Reshaping a minibinder for a DUF2314 domain-containing protein

The binder covers a mostly helical surface on a DUF2314 domain-containing protein from Flavobacteriales, where a run of greasy side chains lies between polar and charged ones. All structures and outcomes here are model predictions, so experiments might show different effects on binding.

The target sequence is: MKKTIIFAFLGLIILGSCKDSRENAVDAYKAVDKQKQEEIILDSLGQVANSSFADFRKAFAEQKEGTSNFFVKEKYVNDANREEHLWIRDITAKGDTLYGVVDSKPRVTNKVKHNDTIVIDPARISDWMYYDNGKLVGGFSLRYERSKLSVEEQKEFDEKYNVSFE

The starting binder, 80 residues long, is: SALEKLRFFLKSLKVVIEILPSSSSKSYNESALKQLKSFEKEIEEKEKESDDEEIEEIKKAFEKFKQSAPVKKLLKLSSN

Folding the sequences together gives this model.
């Protein structure tokens, strides 16, 4: 029915652990709510990436001067409906089929392993990117992650990826 | 709740449109616009089903977002 505010002075450590039971419950609720919001954001970004994959294919086929670092991100779902997104590097083509190498170490899926050569499955695409004269094209999930960082952290992020997000 | 999902959808729509690359392609813009229109349709359907005050608040926030610079930019790019 109604939740009673629990005043938890007992067992508090002088090191400033001052949260009570009500505050911990609020924090847990906020964490679940934030996770739901994140899932919907990433799903919406994945739709943009999947819908625009033809742009990636065209750029890869043409490979105009100044373009490099072509990556695809694929979504994998295990038998427990847990989702995992893996970056795929070293993209190659044979006819209309794209291949790549799993760049990440999977933590959830057992369908692929780090450094496996796989066929790129268009239905799994949840992001893609390439560099065009030092500017990032695509990379919607990276742009979102960057948008959550402070200005100082964004500078470190941009240096890590060695690219302009502008 | 279903209204909670609409609030989450509105926030995700803002992210998608606000992070679009400055030199976004036609396919990027079309996908983002499709999501905008899908949200508009969904809120209109909910409005027909209920006169809940929360629906009006969500609709007001959406109308304000449609007037924002990122949406105006998207609409201009999509008309080319």
């Amino acid at each position: 029915m109604k939740k009673t505010i629990i005043f938890a002075f007992l067992g508090l450590i002088i090191l400033g652990s001052c949260k009570d039971s009500r505050e911990n419950a609020v924090d847990a609720y906020k964490a679940v709510d934030k996770q739901k919001q994140e899932e919907i954001i990433l799903d919406s970004l994945g739709q943009v990436a999947n819908s625009s994959f033809a742009d990636f294919r065209k750029a890869f086929a043409e490979q105009k001067e100044g373009t490099s670092n072509f990556f695809v991100k694929e979504k994998y779902v295990n038998d427990a409906n847990r989702e995992e997104h893996l970056w795929i590097r070293d993209i190659t083509a044979k006819g209309d089929t794209l291949y790549g190498v799993v760049d990440s170490k999977p933590r959830v899926t057992n369908k692929v392993k780090h450094n496996d050569t796989i066929v790129i499955d268009p239905a799994r695409i949840s992001d893609w990117m390439y560099y065009d004269n030092g500017k990032l094209v695509g990379g919607f999930s990276l742009r979102y992650e960057r948008s959550k960082l402070s200005v100082e952290e964004q500078k470190e992020f941009d240096e890590k990826y060695n690219v302009s997000f502008e | 709740s279903a209204l909670e999902k609409l609030r989450f959808f509105l926030k995700s729509l803002k992210v998608v449109i606000e992070i679009l690359p400055s030199s976004s392609s036609k396919s990027y813009n079309e996908s983002a616009l499709k999501q905008l229109k899908s949200f508009e349709k969904e809120i209109e359907e909910k409005e027909k089903e209920s006169d809940d005050e929360e629906i009006e608040e969500i609709k007001k926030a959406f109308e304000k977002f449609k007037q924002s610079a990122p949406v105006k930019k998207l609409l201009k790019l999509s008309s080319n």

The binder's first helix lies along target residues D33 to L45 and reaches F140, R143 and Y144. A loop leads into its second helix, which meets target S44, V48, S52, D55 and F140. Each variant below changes one binder residue and is compared with the parent, meaning the best design so far.

Q: Binder S23 sits in the loop between the two helices, with no lasting hold on the target. What does S23L do?

A: Predicted affinity is essentially unchanged, and the parent stays. Leucine finds no steady partner either, so its extra hydrophobic surface probably goes unused.

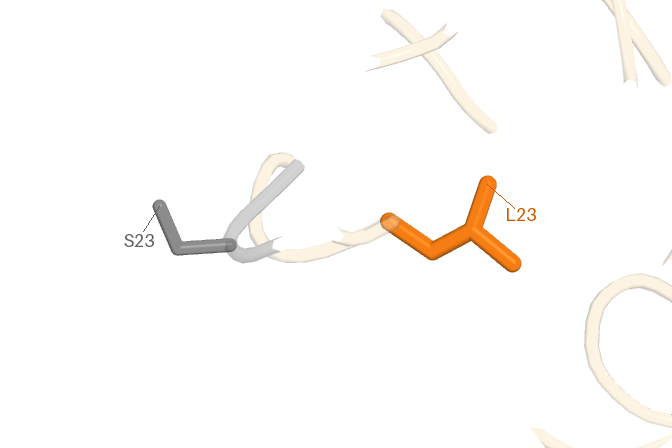
S23L, with the old binder laid onto the new pose, the old side chain gray and the new one orange; target residues, blue in these close-ups, are too distant to appear here. Throughout, dashed lines are the polar contacts of just the one model drawn; a bond that most other predictions lack is treated as absent in the text.

Q: Binder K11, in the first helix, rests against target Q37. How does K11I fare?

A: It comes out behind in the prediction and is dropped. Isoleucine still touches Q37, though the hydrogen bond from the binder's F8 backbone to Q37 disappears. A short, branched hydrocarbon may suit this polar neighbor less well than a long, flexible, charged side chain.

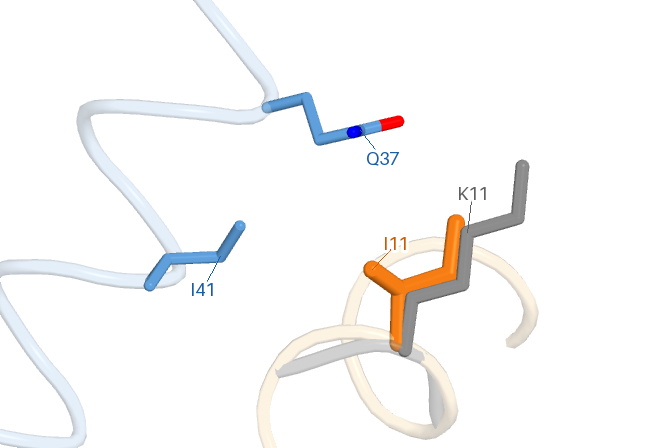
K11I beside target Q37 and I41.

Q: Binder Q35, in the second helix, lies against target S44 and hydrogen bonds to its backbone. What happens with Q35L?

A: Predicted affinity decreases, so glutamine stays. Leucine only grazes target S44 and V48, and the F8 backbone bond to Q37 is lost as well. Leucine's side chain cannot hydrogen bond, and it seems to offer too little packing in exchange.

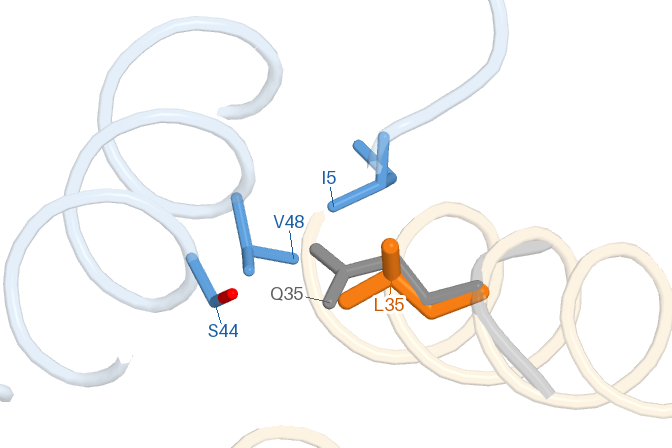
S44 and V48 of the target near Q35L, with the old binder laid onto the new pose.

Q: Binder S12, in the first helix, touches target I40 and I41 and hydrogen bonds to S44. What about S12P?

A: Predicted affinity is lower, and the parent stands. Proline keeps both isoleucine contacts but not the hydrogen bond. Binder F9 now reaches target I40 and binder L20 reaches F140, yet proline lacks the backbone NH that a helix needs, and the resulting strain may outweigh those gains.

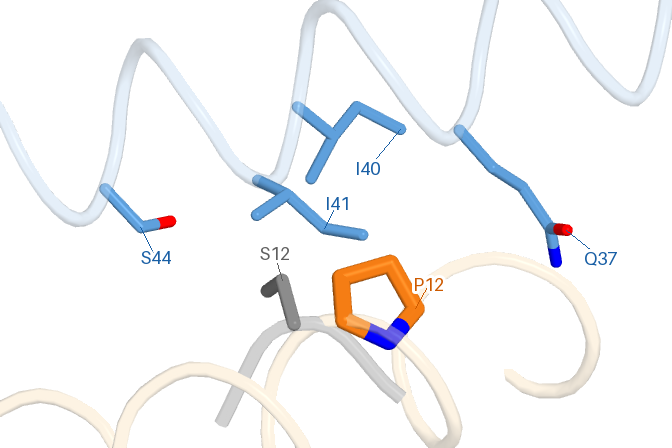
S12P among target Q37, I40, I41 and S44.

Q: Back at binder Q35, with its bond to the backbone of target S44, what does Q35D do?

A: This variant comes out far behind in the prediction and is discarded. It cannot be placed on the target reliably, so there are no new contacts to read. Aspartate is shorter than glutamine and, like leucine, has no side-chain donor for a backbone carbonyl. Its charge may add a further cost near the greasy V48 of the target.

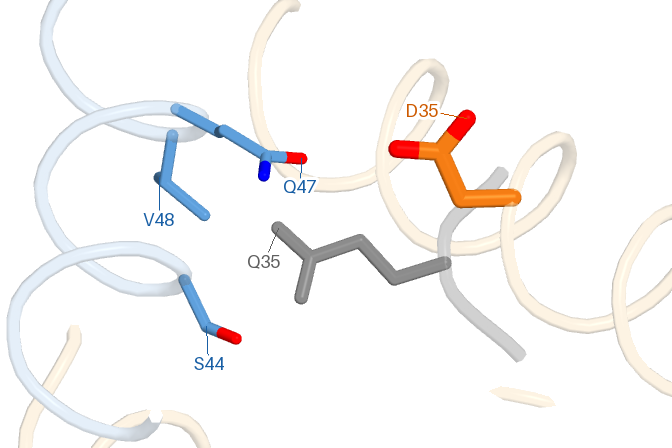
Q35D near target S44, Q47 and V48, with the variant laid onto the parent's pose.

Q: Binder S31, in the second helix, sits against target V48. How does S31A compare?

A: Predicted affinity increases, and S31A becomes the parent. Alanine keeps the same contact with V48. The likely benefit is that a methyl group suits a valine neighbor better than a hydroxyl does, and alanine also favors a helical backbone.

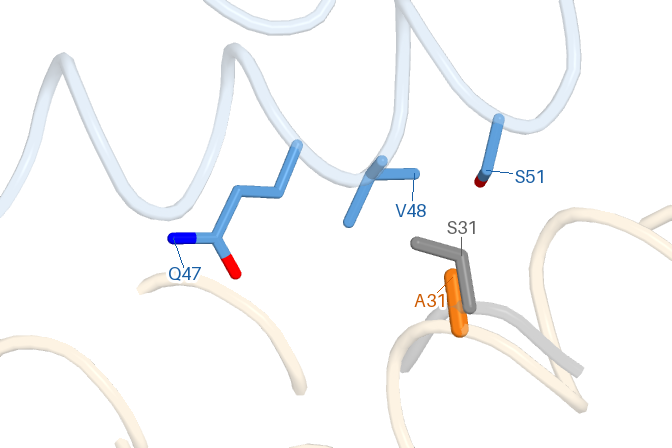
S31A facing target Q47, V48 and S51.

Q: Binder S12 still touches target I40 and I41 and bonds to S44. What comes of S12A?

A: It comes out ahead in the prediction, so the parent now carries S12A/S31A. Alanine gives up the hydrogen bond but stays against both isoleucines. Elsewhere, binder F9 meets I40, V15 meets L45, and Y28 bonds to the backbone of target G138. Proline lost the same bond and fared differently, which suggests that a small nonpolar residue helps here provided it also suits the helix.

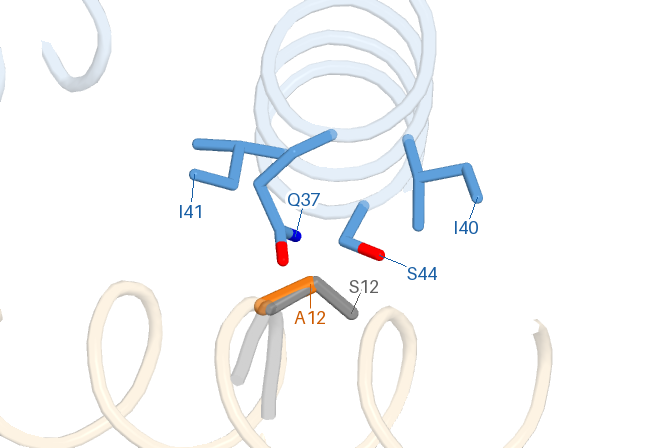
S12A with target Q37, I40, I41 and S44.

Q: Binder F9, in the first helix, now leans on target I40. What is the effect of F9K?

A: The two designs come out level in the prediction, and phenylalanine stays. Lysine only brushes I40, and a hydrogen bond between binder E4 and target Y29 goes missing. Neither contact seems to contribute much.

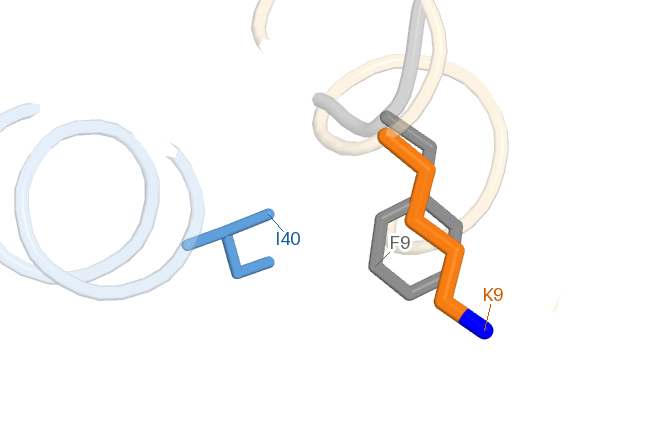
F9K next to target I40.

Q: In the current parent, binder S23 hydrogen bonds to target E166. What does S23L do in this setting?

A: Predicted affinity is far lower, and serine is kept. Leucine again has no steady partner. Also lost are the contacts of binder E4 with Y29, F8 with D33, and Y28 with G138. The same change was neutral earlier, plausibly because serine then had no bond to lose: the effect of a change can depend on its parent.

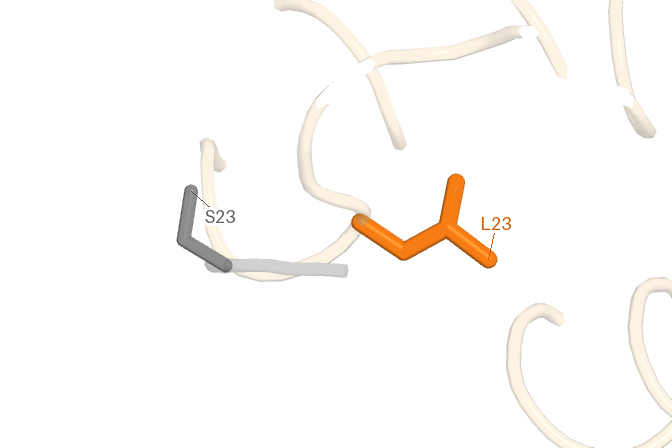
S23L, with the old binder laid onto the new pose and no target residue near enough to draw.

Q: Binder A12 sits against target I40 and I41. How does A12T turn out?

A: Predicted affinity decreases sharply, so alanine remains. Threonine touches I41 but not I40, and binder E4 and F8 both lose touch with target D33. Its branched side chain is probably too bulky for this spot and pushes the start of the helix away from the target.

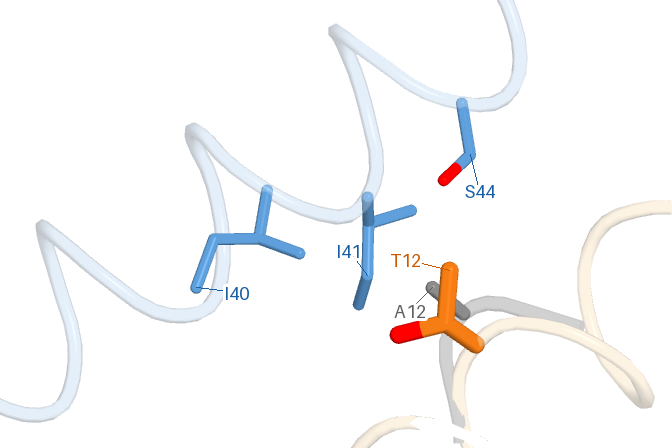
A12T alongside target I40, I41 and S44.

Q: Binder Y28, in the second helix, touches target S52, W128 and F140 and bonds to the G138 backbone. What follows from Y28V?

A: Predicted affinity is higher, and the parent becomes S12A/Y28V/S31A. Valine keeps only the F140 contact, and binder Q35 loses a hydrogen bond it had formed with target Q47. The contacts do not explain the gain. One possibility is that a compact hydrophobic group fits against F140 with less strain than the large ring.

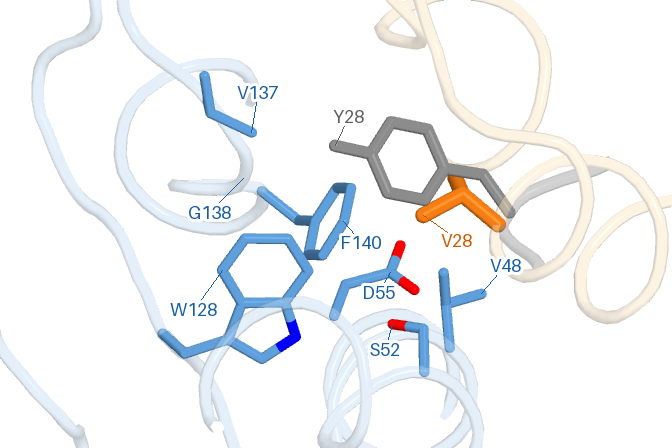
Y28V with nearby target residues, including S52, W128, G138 and F140.

Q: Binder P21, in the loop, rests on target R143. What does P21A bring?

A: It falls far behind in the prediction and is not kept. Alanine has no lasting contact with the target. Nearby packing shifts too: binder I19 trades F140 for Y144, and A12 loses I41, while V16 gains I41 and L20 gains L45. Proline's rigid ring probably both supplies a surface for R143 and holds the loop in shape.

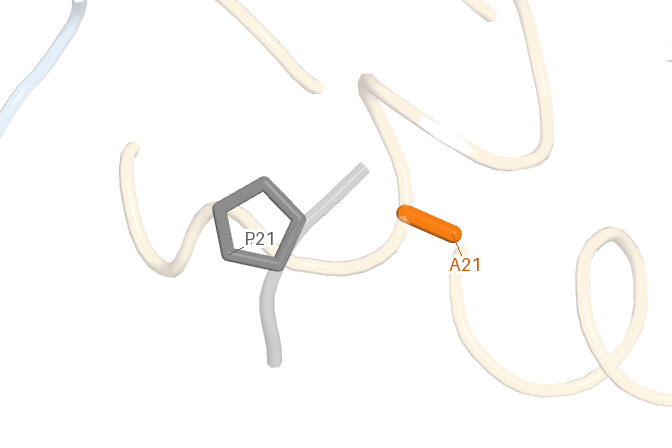
P21A, with the old binder laid onto the new pose and no target residue within drawing range.

Q: Binder K11 still lies against target Q37. What about K11R?

A: Predicted affinity holds steady, and lysine stays. Arginine makes the same contact with Q37. Together with the isoleucine result, this suggests that the position prefers a long, polar side chain, with either positive residue serving.

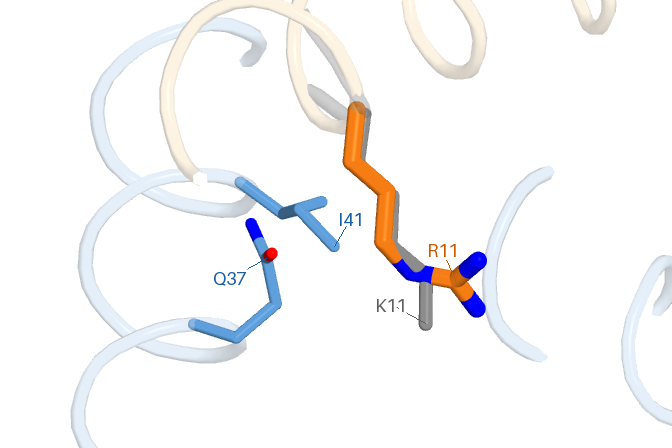
K11R near target Q37 and I41.

Q: Binder F8, in the first helix, covers target D33, K36, Q37 and I40, and its backbone bonds to Q37. How does F8W do?

A: There is no clear difference in predicted affinity, so the parent is retained. Tryptophan covers the same residues without the backbone bond, and binder K11 gains a contact with I41. Either ring appears able to fill the patch. Losing that bond costs little overall here, so it may not be what held back K11I and Q35L.

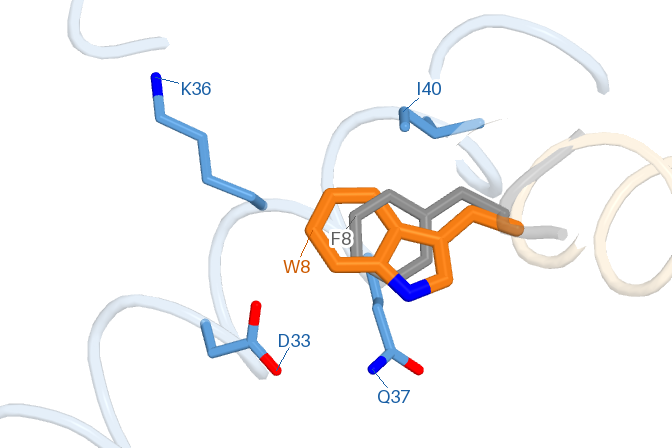
F8W against target D33, K36, Q37 and I40.

Q: Binder S27, early in the second helix, touches target S52 and hydrogen bonds to D55. What is the result of S27D?

A: It ties with the parent in the prediction and is not adopted. Aspartate still touches S52 but puts a negative charge near D55 in place of the bond, and binder L20 loses its contact with F140. Water at this edge of the interface may soften the repulsion.

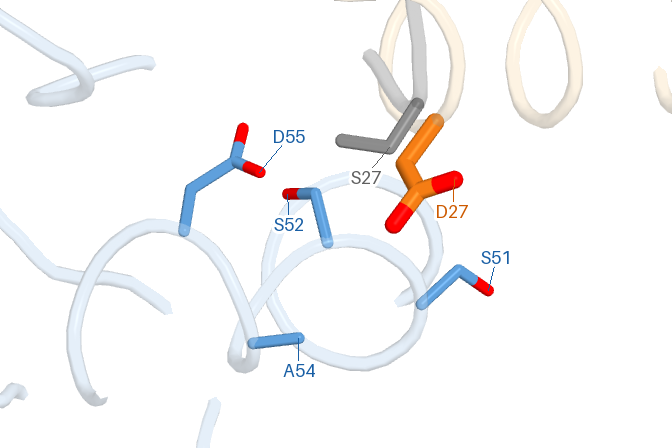
S27D with target S51, S52, A54 and D55.

Q: With binder S27 still touching target S52 and bonded to D55, what does S27N do?

A: Predicted affinity is about the same, and serine stays. Asparagine touches both residues and keeps a hydrogen bond to D55. Since serine, aspartate and asparagine perform alike, that bond probably adds little.

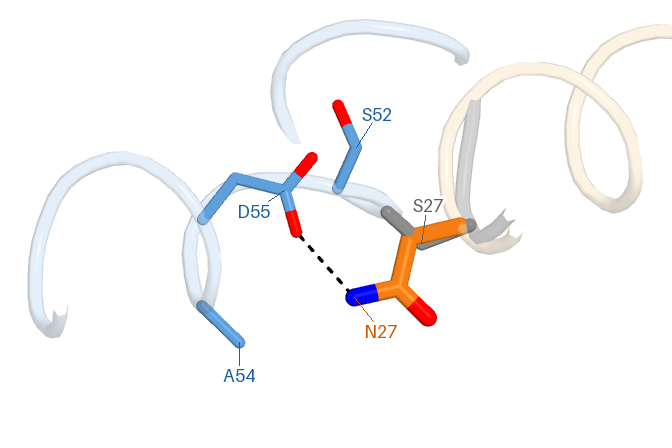
S27N beside target S52, A54 and D55.

Q: Binder S25, in the loop, also hydrogen bonds to target D55. How does S25K compare?

A: Predicted affinity hardly moves, leaving the parent in place. Lysine lies against D55 but forms no hydrogen bond or salt bridge with it. Opposite charges brought together on an exposed surface often gain little, which may be the case here.

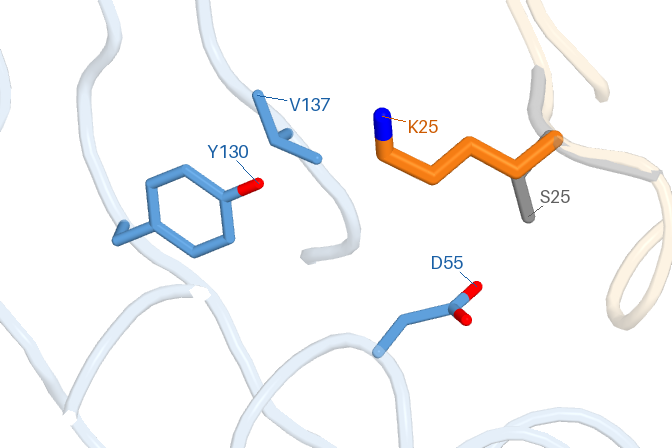
S25K near target D55, Y130 and V137.

The best design overall is S12A/Y28V/S31A. Its predicted affinity is far higher than that of the starting binder, and its interface is modelled with confidence.

The final sequence is: SALEKLRFFLKALKVVIEILPSSSSKSVNEAALKQLKSFEKEIEEKEKESDDEEIEEIKKAFEKFKQSAPVKKLLKLSSN

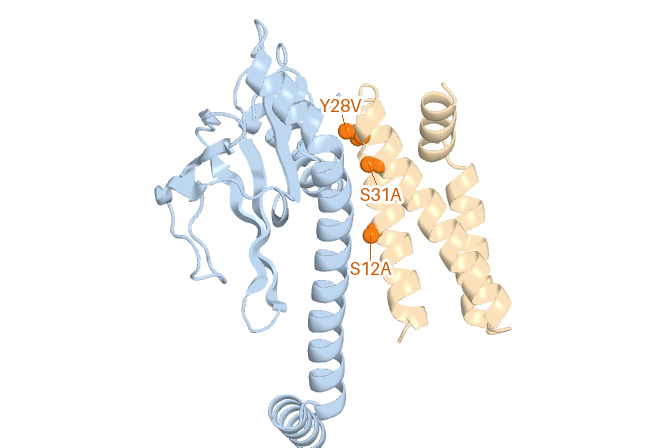
The final complex, with the target pale blue, the binder pale orange and the side chains that differ from the start as orange spheres.

For this target, the predictions favor compact nonpolar binder residues over the greasy center: alanine at 12 against I40 and I41, valine at 28 against F140, and alanine at 31 against V48. Binder V15, V16 and I19 complete the hydrophobic cover of target I41, L45, F140 and Y144, although they were never varied. An aromatic ring at 8, phenylalanine or tryptophan, covers the patch from target D33 to I40.

Around that center, the predictions favor glutamine at 35 for the target's S44 backbone, proline at 21 against R143, lysine or arginine at 11 beside Q37, and serine at 23 where it can reach E166. Binder positions 9, 25 and 27 tolerate the changes tried without gaining from them. The changes to avoid are proline or threonine at 12, isoleucine at 11, alanine at 21, leucine or aspartate at 35, and leucine at 23 when it displaces a hydrogen bond.